# Fitting a minibinder to a Tannerella forsythia DUF6633 protein

How do you cover a greasy patch of protein without stranding the charges around it? That is the problem at this site on a DUF6633 family protein from Tannerella forsythia. Its helices display phenylalanines and leucines beside acidic and basic groups, which need either water or a partner.

Our target sequence: MCRDEDRIFDRDQTESFPSLNRIRLAFGAETSETLVFLHLKDFCNAEGIKNYNPIQMQDIGEVITSEYGFINVGELAVFFRKLKAGKYGRTFGNSLQCTAITGALNEFLAYRSREIDRIEQRKREAERNKLFEIKEQTDQKQ

Our starting minibinder, 81 residues long: MSKSEERIEDLAKLAREIAERGDKETAKKIALFAAVLFSVEYIRENNPDDETIEEAAEYLEEKLEELEEEAEEEEEEEEEE

Every structure and binding outcome here is a model's prediction, and none comes from an experiment.

The binder meets the target through its second and third helices and the loop between them. We compare each mutant with the parent sequence, the best design up to that point. Substitutions are always in the binder.

## The loop and its flanking helices

We begin with p.Phe33Tyr, p.Asp50Leu and p.Ala57Ser; predicted affinity drops far below that of the parent sequence. The complex has no reliable arrangement to inspect. In the parent, binder Asp50 forms a salt bridge with target Lys41 and a hydrogen bond with target Asn45. Leucine can do neither, which may explain the loss, though the other substitutions could contribute.

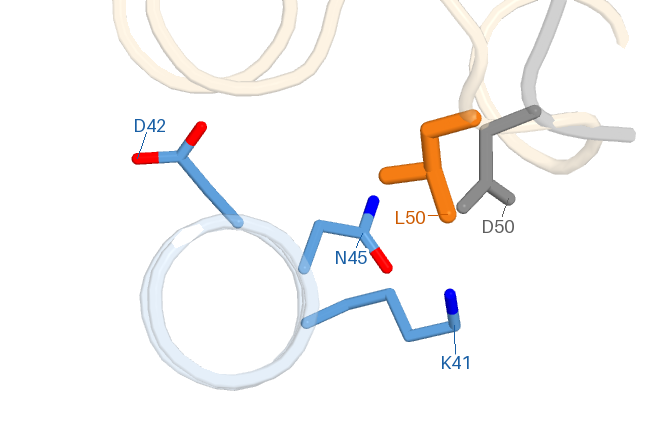
Here is p.Asp50Leu, laid onto the parent's pose near target Lys41, Asp42 and Asn45, with the old side chain gray, the new one orange and target residues blue. Each close-up shows one of several predicted models, with close polar atoms joined by dashes; only those that persist from model to model count as bonds in the text.

So here's the deal with p.Ala31Lys and p.Tyr59Ile: this mutant is predicted to bind better. Binder Lys31 just reaches target Glu15, perhaps adding some charge attraction. Binder Ile59 still rests against target Glu30, giving up tyrosine's hydrogen bond there and its contact with target Thr34. We can't divide the credit, and both enter the parent sequence.

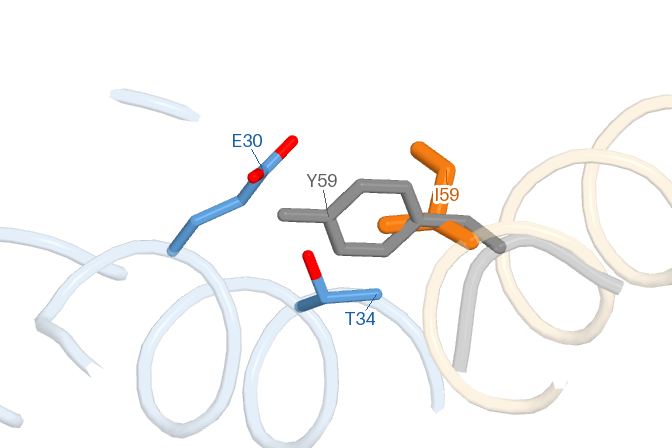
We see p.Tyr59Ile beside target Glu30 and Thr34.

For p.Phe33Arg with p.Lys63Ala, the affinity prediction points down. Binder Phe33 lay against target Phe27, whereas arginine only grazes it, suggesting that the ring prefers a nonpolar neighbour. Binder Ala63 also loses lysine's faint contact with that ring.

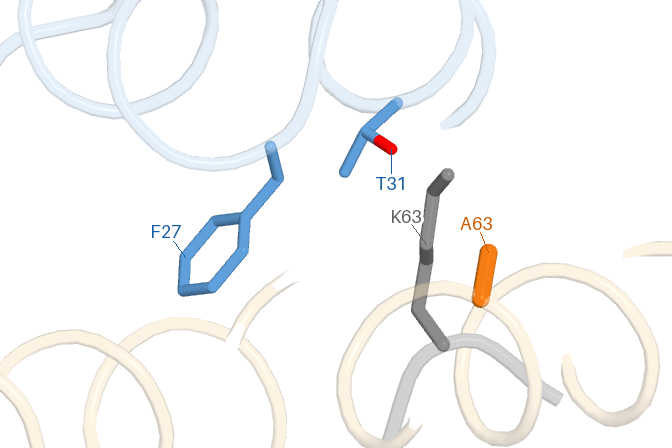
This is p.Lys63Ala with target Phe27 and Thr31.

In the modelled complex, p.Leu32Met, p.Ala56Leu and p.Lys63Gln together are roughly affinity-neutral. Methionine adds contacts with target Arg22 and Ala26, leucine reaches target Thr34, and glutamine hydrogen-bonds to target Thr31, while binder Thr52 leaves target Phe37. The added contacts bring no clear benefit, so the parent stays.

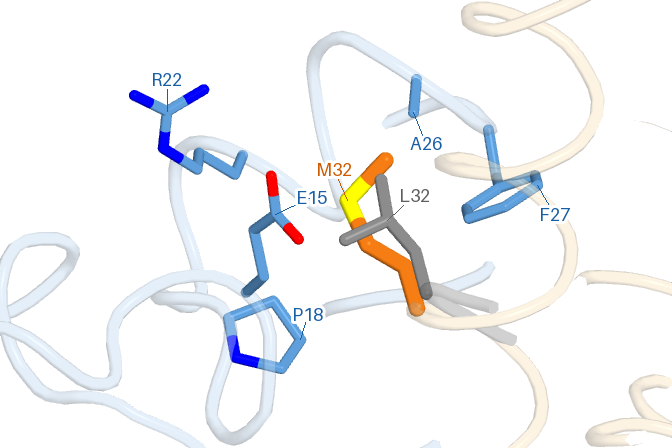
Here p.Leu32Met sits among target Pro18, Arg22, Ala26 and Phe27.

Modify the binder through p.Ala35Leu and p.Asn47Asp, and expected affinity falls sharply. No dependable complex emerges, so we reason from the parent. Binder Ala35 sits against target Pro18, where leucine may be too bulky. Binder Asn47 hydrogen-bonds to target Asp42 and Asn45, so aspartate would bring two negative charges together.

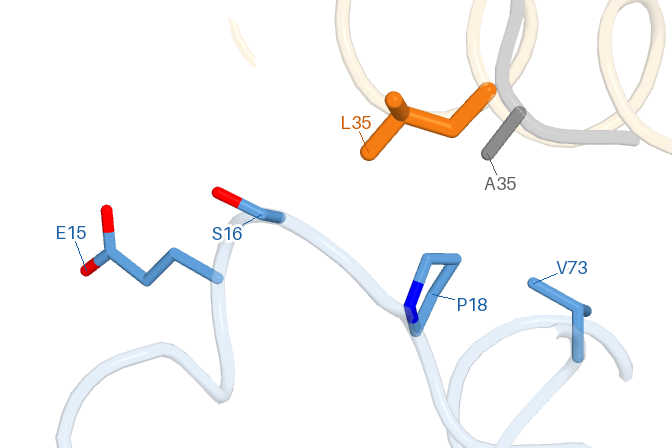
We see p.Ala35Leu near target Glu15, Ser16, Pro18 and Val73.

## Around target Leu38 and out to the rim

Put p.Lys28Thr and p.Ala56Leu on the binder; predicted affinity about matches the parent's. Threonine removes a positive charge near target Arg22. Leucine again adds target Thr34 to its contacts with target Phe37 and Leu38, and binder Thr52 again loses that phenylalanine. The effects may offset each other, and this mutant is set aside.

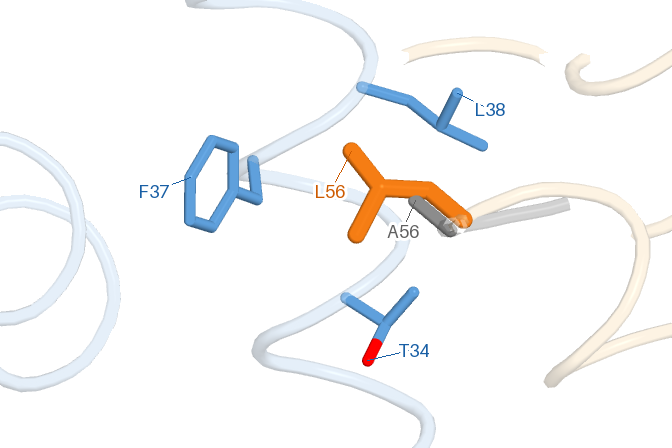
This is p.Ala56Leu with target Thr34, Phe37 and Leu38.

What about p.Ser39Leu, p.Ile43Val and p.Asn46His? This mutant is predicted to bind much worse. The shorter binder Val43 keeps target Leu38 and Asp42 but loses target His39. Binder Leu39 presses on target Val73, which serine only brushed, while position 46 stays marginal. Lost packing or new crowding could be responsible.

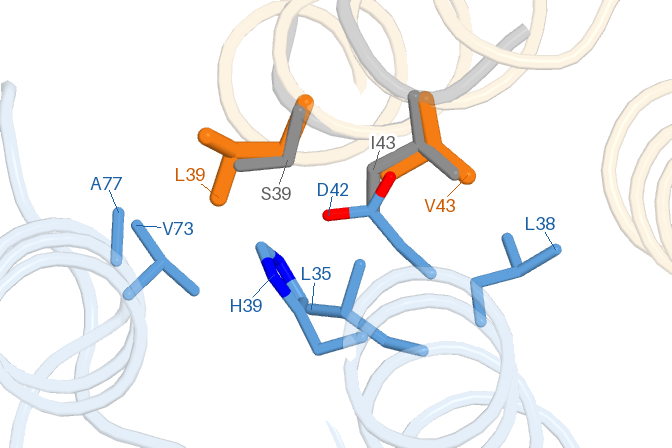
Here are p.Ile43Val and p.Ser39Leu near target Leu38, His39, Asp42 and Val73.

With p.Ile43Leu and p.Leu67Tyr, computed affinity is down. Both positions keep their partners, but target Phe27 loses binder Lys29 and Phe33 and picks up binder Leu64. Perhaps the larger tyrosine disturbs the packing around that ring.

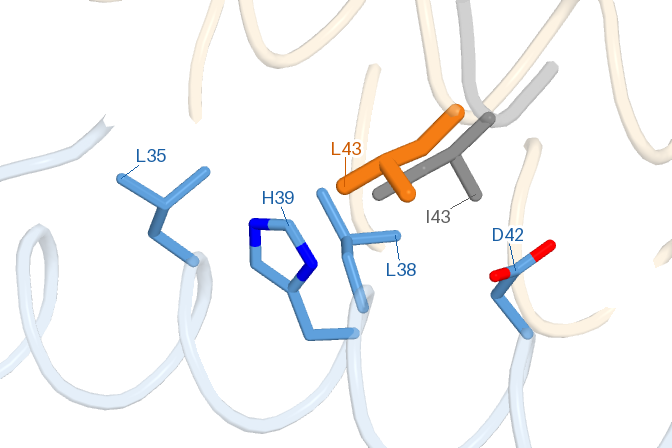
We see p.Ile43Leu among target Leu35, Leu38, His39 and Asp42.

Together, p.Ile53Gln and p.Leu60Ile are predicted to be strongly affinity-reducing. The binder cannot be placed with confidence. In the parent, binder Ile53 covers target Leu38 and Lys41, and binder Leu60 meets target Thr31 and Thr34. A polar amide may be a poor cover for that exposed leucine.

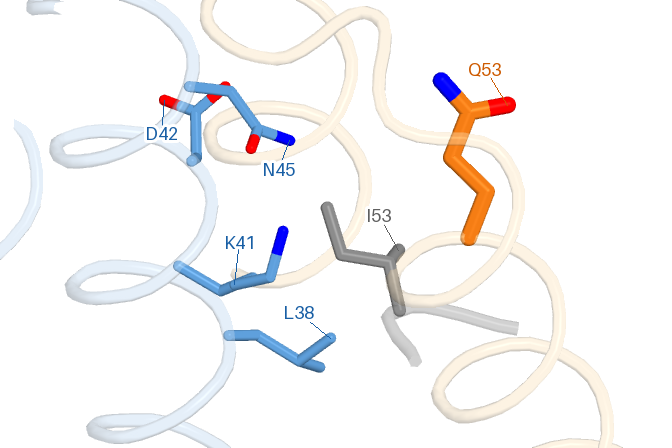
This is p.Ile53Gln, laid onto the parent's pose near target Leu38 and Lys41.

Change the binder through p.Met1Ser, p.Lys28Thr and p.Leu60Ile, and its predicted affinity rises. Binder Ile60 adds nonpolar contact with target Leu35, and binder Thr28 removes the like charge beside target Arg22. Binder Ser1 makes no lasting contact, and binder Ile43 slips off target Asp42. All three substitutions join the parent sequence, their individual shares unknown. Since isoleucine is tolerated here, glutamine looks the likelier cause of the previous loss.

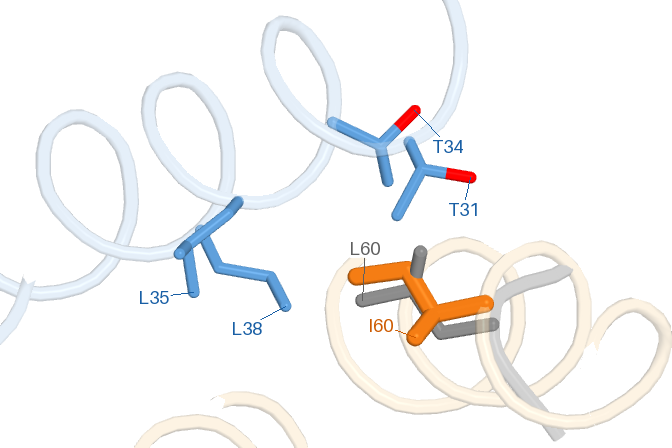
Here p.Leu60Ile faces target Thr31, Thr34, Leu35 and Leu38.

Now p.Thr52Glu and p.Ala56Leu; modelled affinity stays about level. Binder Glu52 touches target Lys41 without a salt bridge and lets go of target Phe37. Binder Leu56 reaches target Thr34, and binder Ile43 regains target Asp42. Once more this leucine accompanies no clear gain, and we keep the parent.

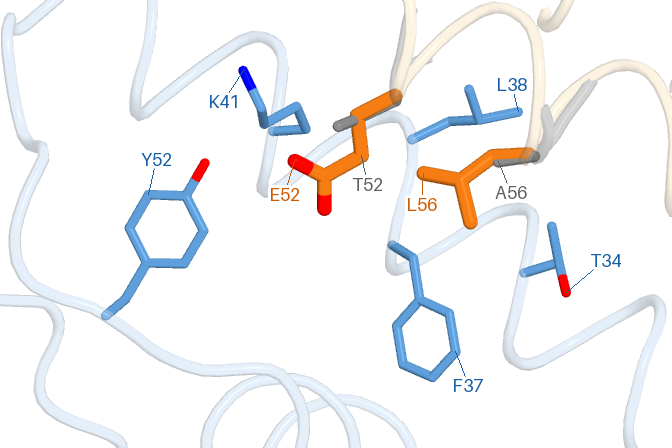
We see p.Ala56Leu and p.Thr52Glu near target Thr34, Phe37, Leu38 and Lys41.

Here's the story with p.Lys29Glu and p.Ile53Glu: predicted binding is far worse. There is no trustworthy structure, but the replaced residues lay against target Phe27 and Leu38, respectively. Burying carboxylates there would probably be costly, and both mutants with a polar residue at binder position 53 have fared badly.

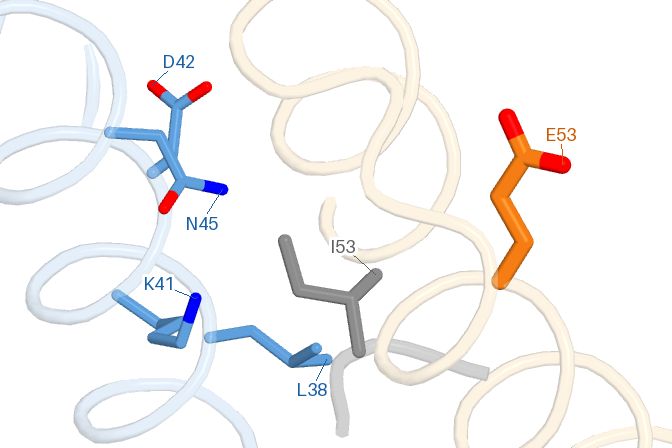
This is p.Ile53Glu, laid onto the parent's pose near target Leu38, Lys41 and Asp42.

## Target Phe27 and the Pro18 loop

For p.Lys29Ile with p.Val36Tyr, the affinity prediction is steeply down. The binder shifts, and these positions lose target Phe27 and Ile23, respectively. Binder Ile59 and Ile60 lose contacts too. Tyrosine may simply not fit where valine did, though we never see it alone.

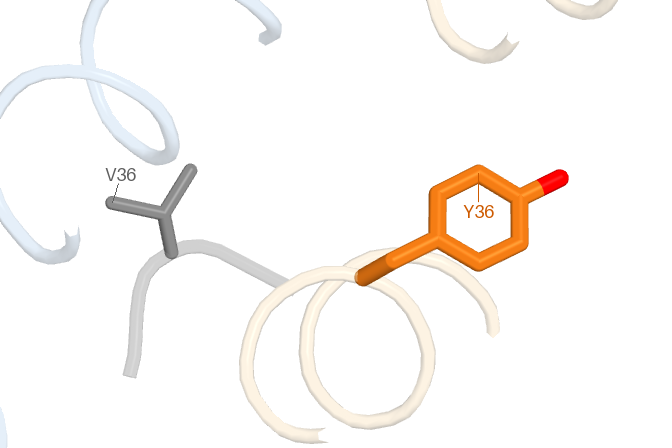
Here is p.Val36Tyr, with the old binder laid onto the new pose and no target residue close enough to draw.

In the modelled complex, p.Phe33Ile, p.Ala35Pro and p.Ile59Val together enhance affinity. Isoleucine keeps target Phe27, proline meets target Ser16 as well as Pro18, and valine meets target Thr34 as well as Glu30. Binder Val36, Ile43 and Lys63 gain packing against target Leu35, Asp42 and Phe27, respectively. In exchange, binder Lys31 loses a salt bridge to target Glu15, binder Leu32 leaves target Phe27, and binder Ile60 leaves target Thr31. Compact side chains may let the helices settle more snugly. We carry all three forward.

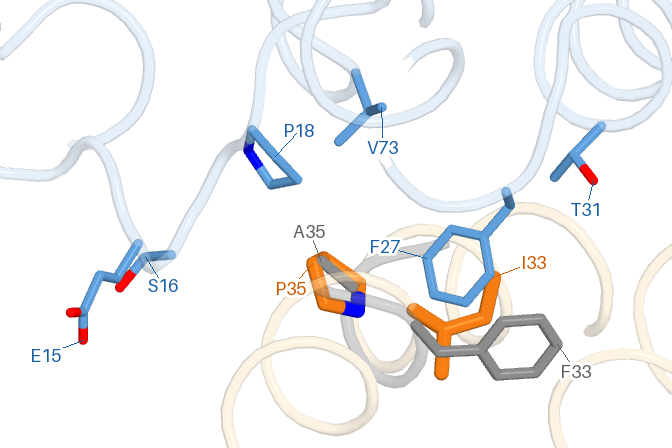
We see p.Ala35Pro and p.Phe33Ile near target Ser16, Pro18 and Phe27.

Alter that parent through p.Ile33Val, p.Ala57Gly and p.Lys63Gln, and expected affinity falls. Glutamine hydrogen-bonds to target Thr31 and the backbone of target Phe27, but valine hardly reaches that ring. Although some contacts form along the second helix, binder Ala56 and Val59 lose packing, possibly because glycine loosens the third.

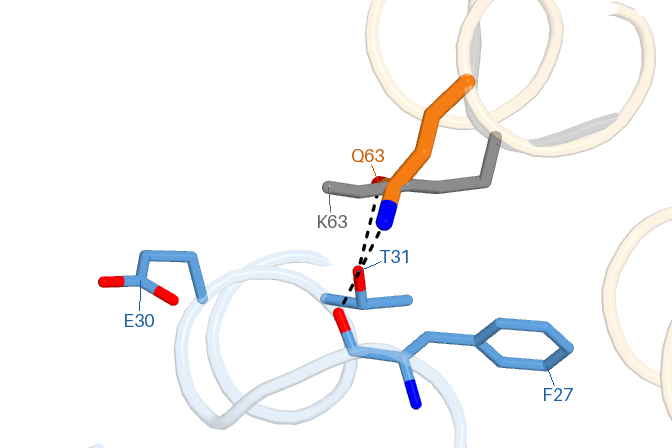
This is p.Lys63Gln beside target Phe27, Glu30 and Thr31.

Take p.Lys29Trp, p.Pro35Phe and p.Ala56Val; predicted affinity decreases greatly. No convincing complex forms, so the cause is uncertain. All three add bulk, and phenylalanine, like leucine earlier, may crowd the loop around target Pro18.

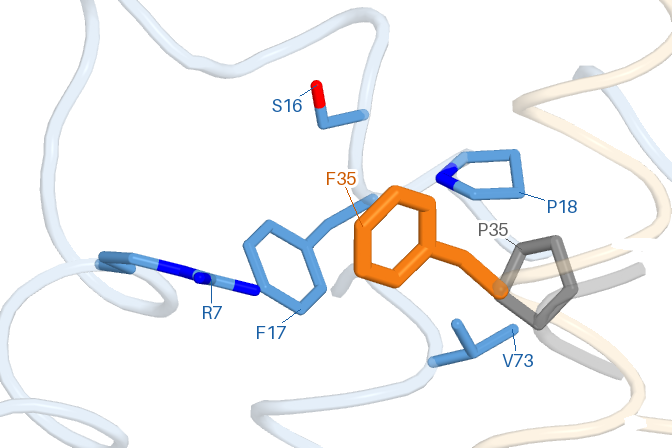
Here p.Pro35Phe sits near target Ser16, Phe17, Pro18 and Val73.

## The whole interface

Our best design carries p.Met1Ser, p.Lys28Thr, p.Ala31Lys, p.Phe33Ile, p.Ala35Pro, p.Tyr59Val and p.Leu60Ile. It is predicted to bind far better than the start, with a confidently modelled interface.

Its sequence: SSKSEERIEDLAKLAREIAERGDKETATKIKLIAPVLFSVEYIRENNPDDETIEEAAEVIEEKLEELEEEAEEEEEEEEEE

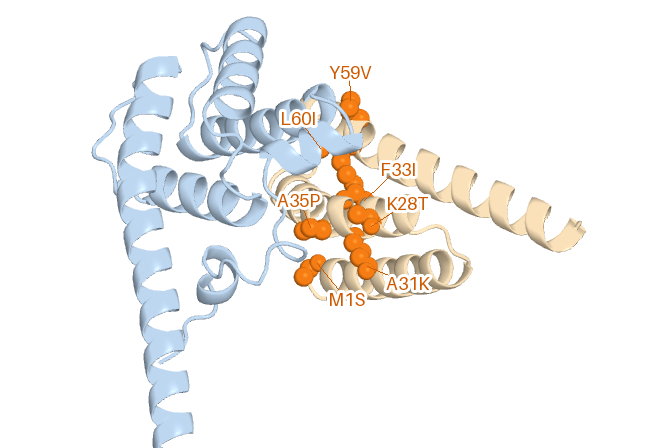
The final complex shows the target pale blue, the binder pale orange and side chains that differ from the start as orange spheres.

So what does this target want? The predictions favor a closely fitted nonpolar face. Binder Ile33 and Leu67, with Lys29 and Lys63, surround target Phe27. Binder Val40, Ile43, Ile53 and Ala56 cover target Leu38, and binder Val36 and Ile60 meet target Leu35. Compact residues suit binder positions 35 and 59. At the polar edge, binder Asn47 and Asp50 supply partners for target Lys41, Asp42 and Asn45.

Because substitutions come in groups, the warnings are inferences. The predictions disfavor bulk at binder positions 35 and 36, polar residues at 33 and 53, and disruption of the loop's polar pairings. They favor fit across the whole face, since an extra contact or hydrogen bond need not improve the design.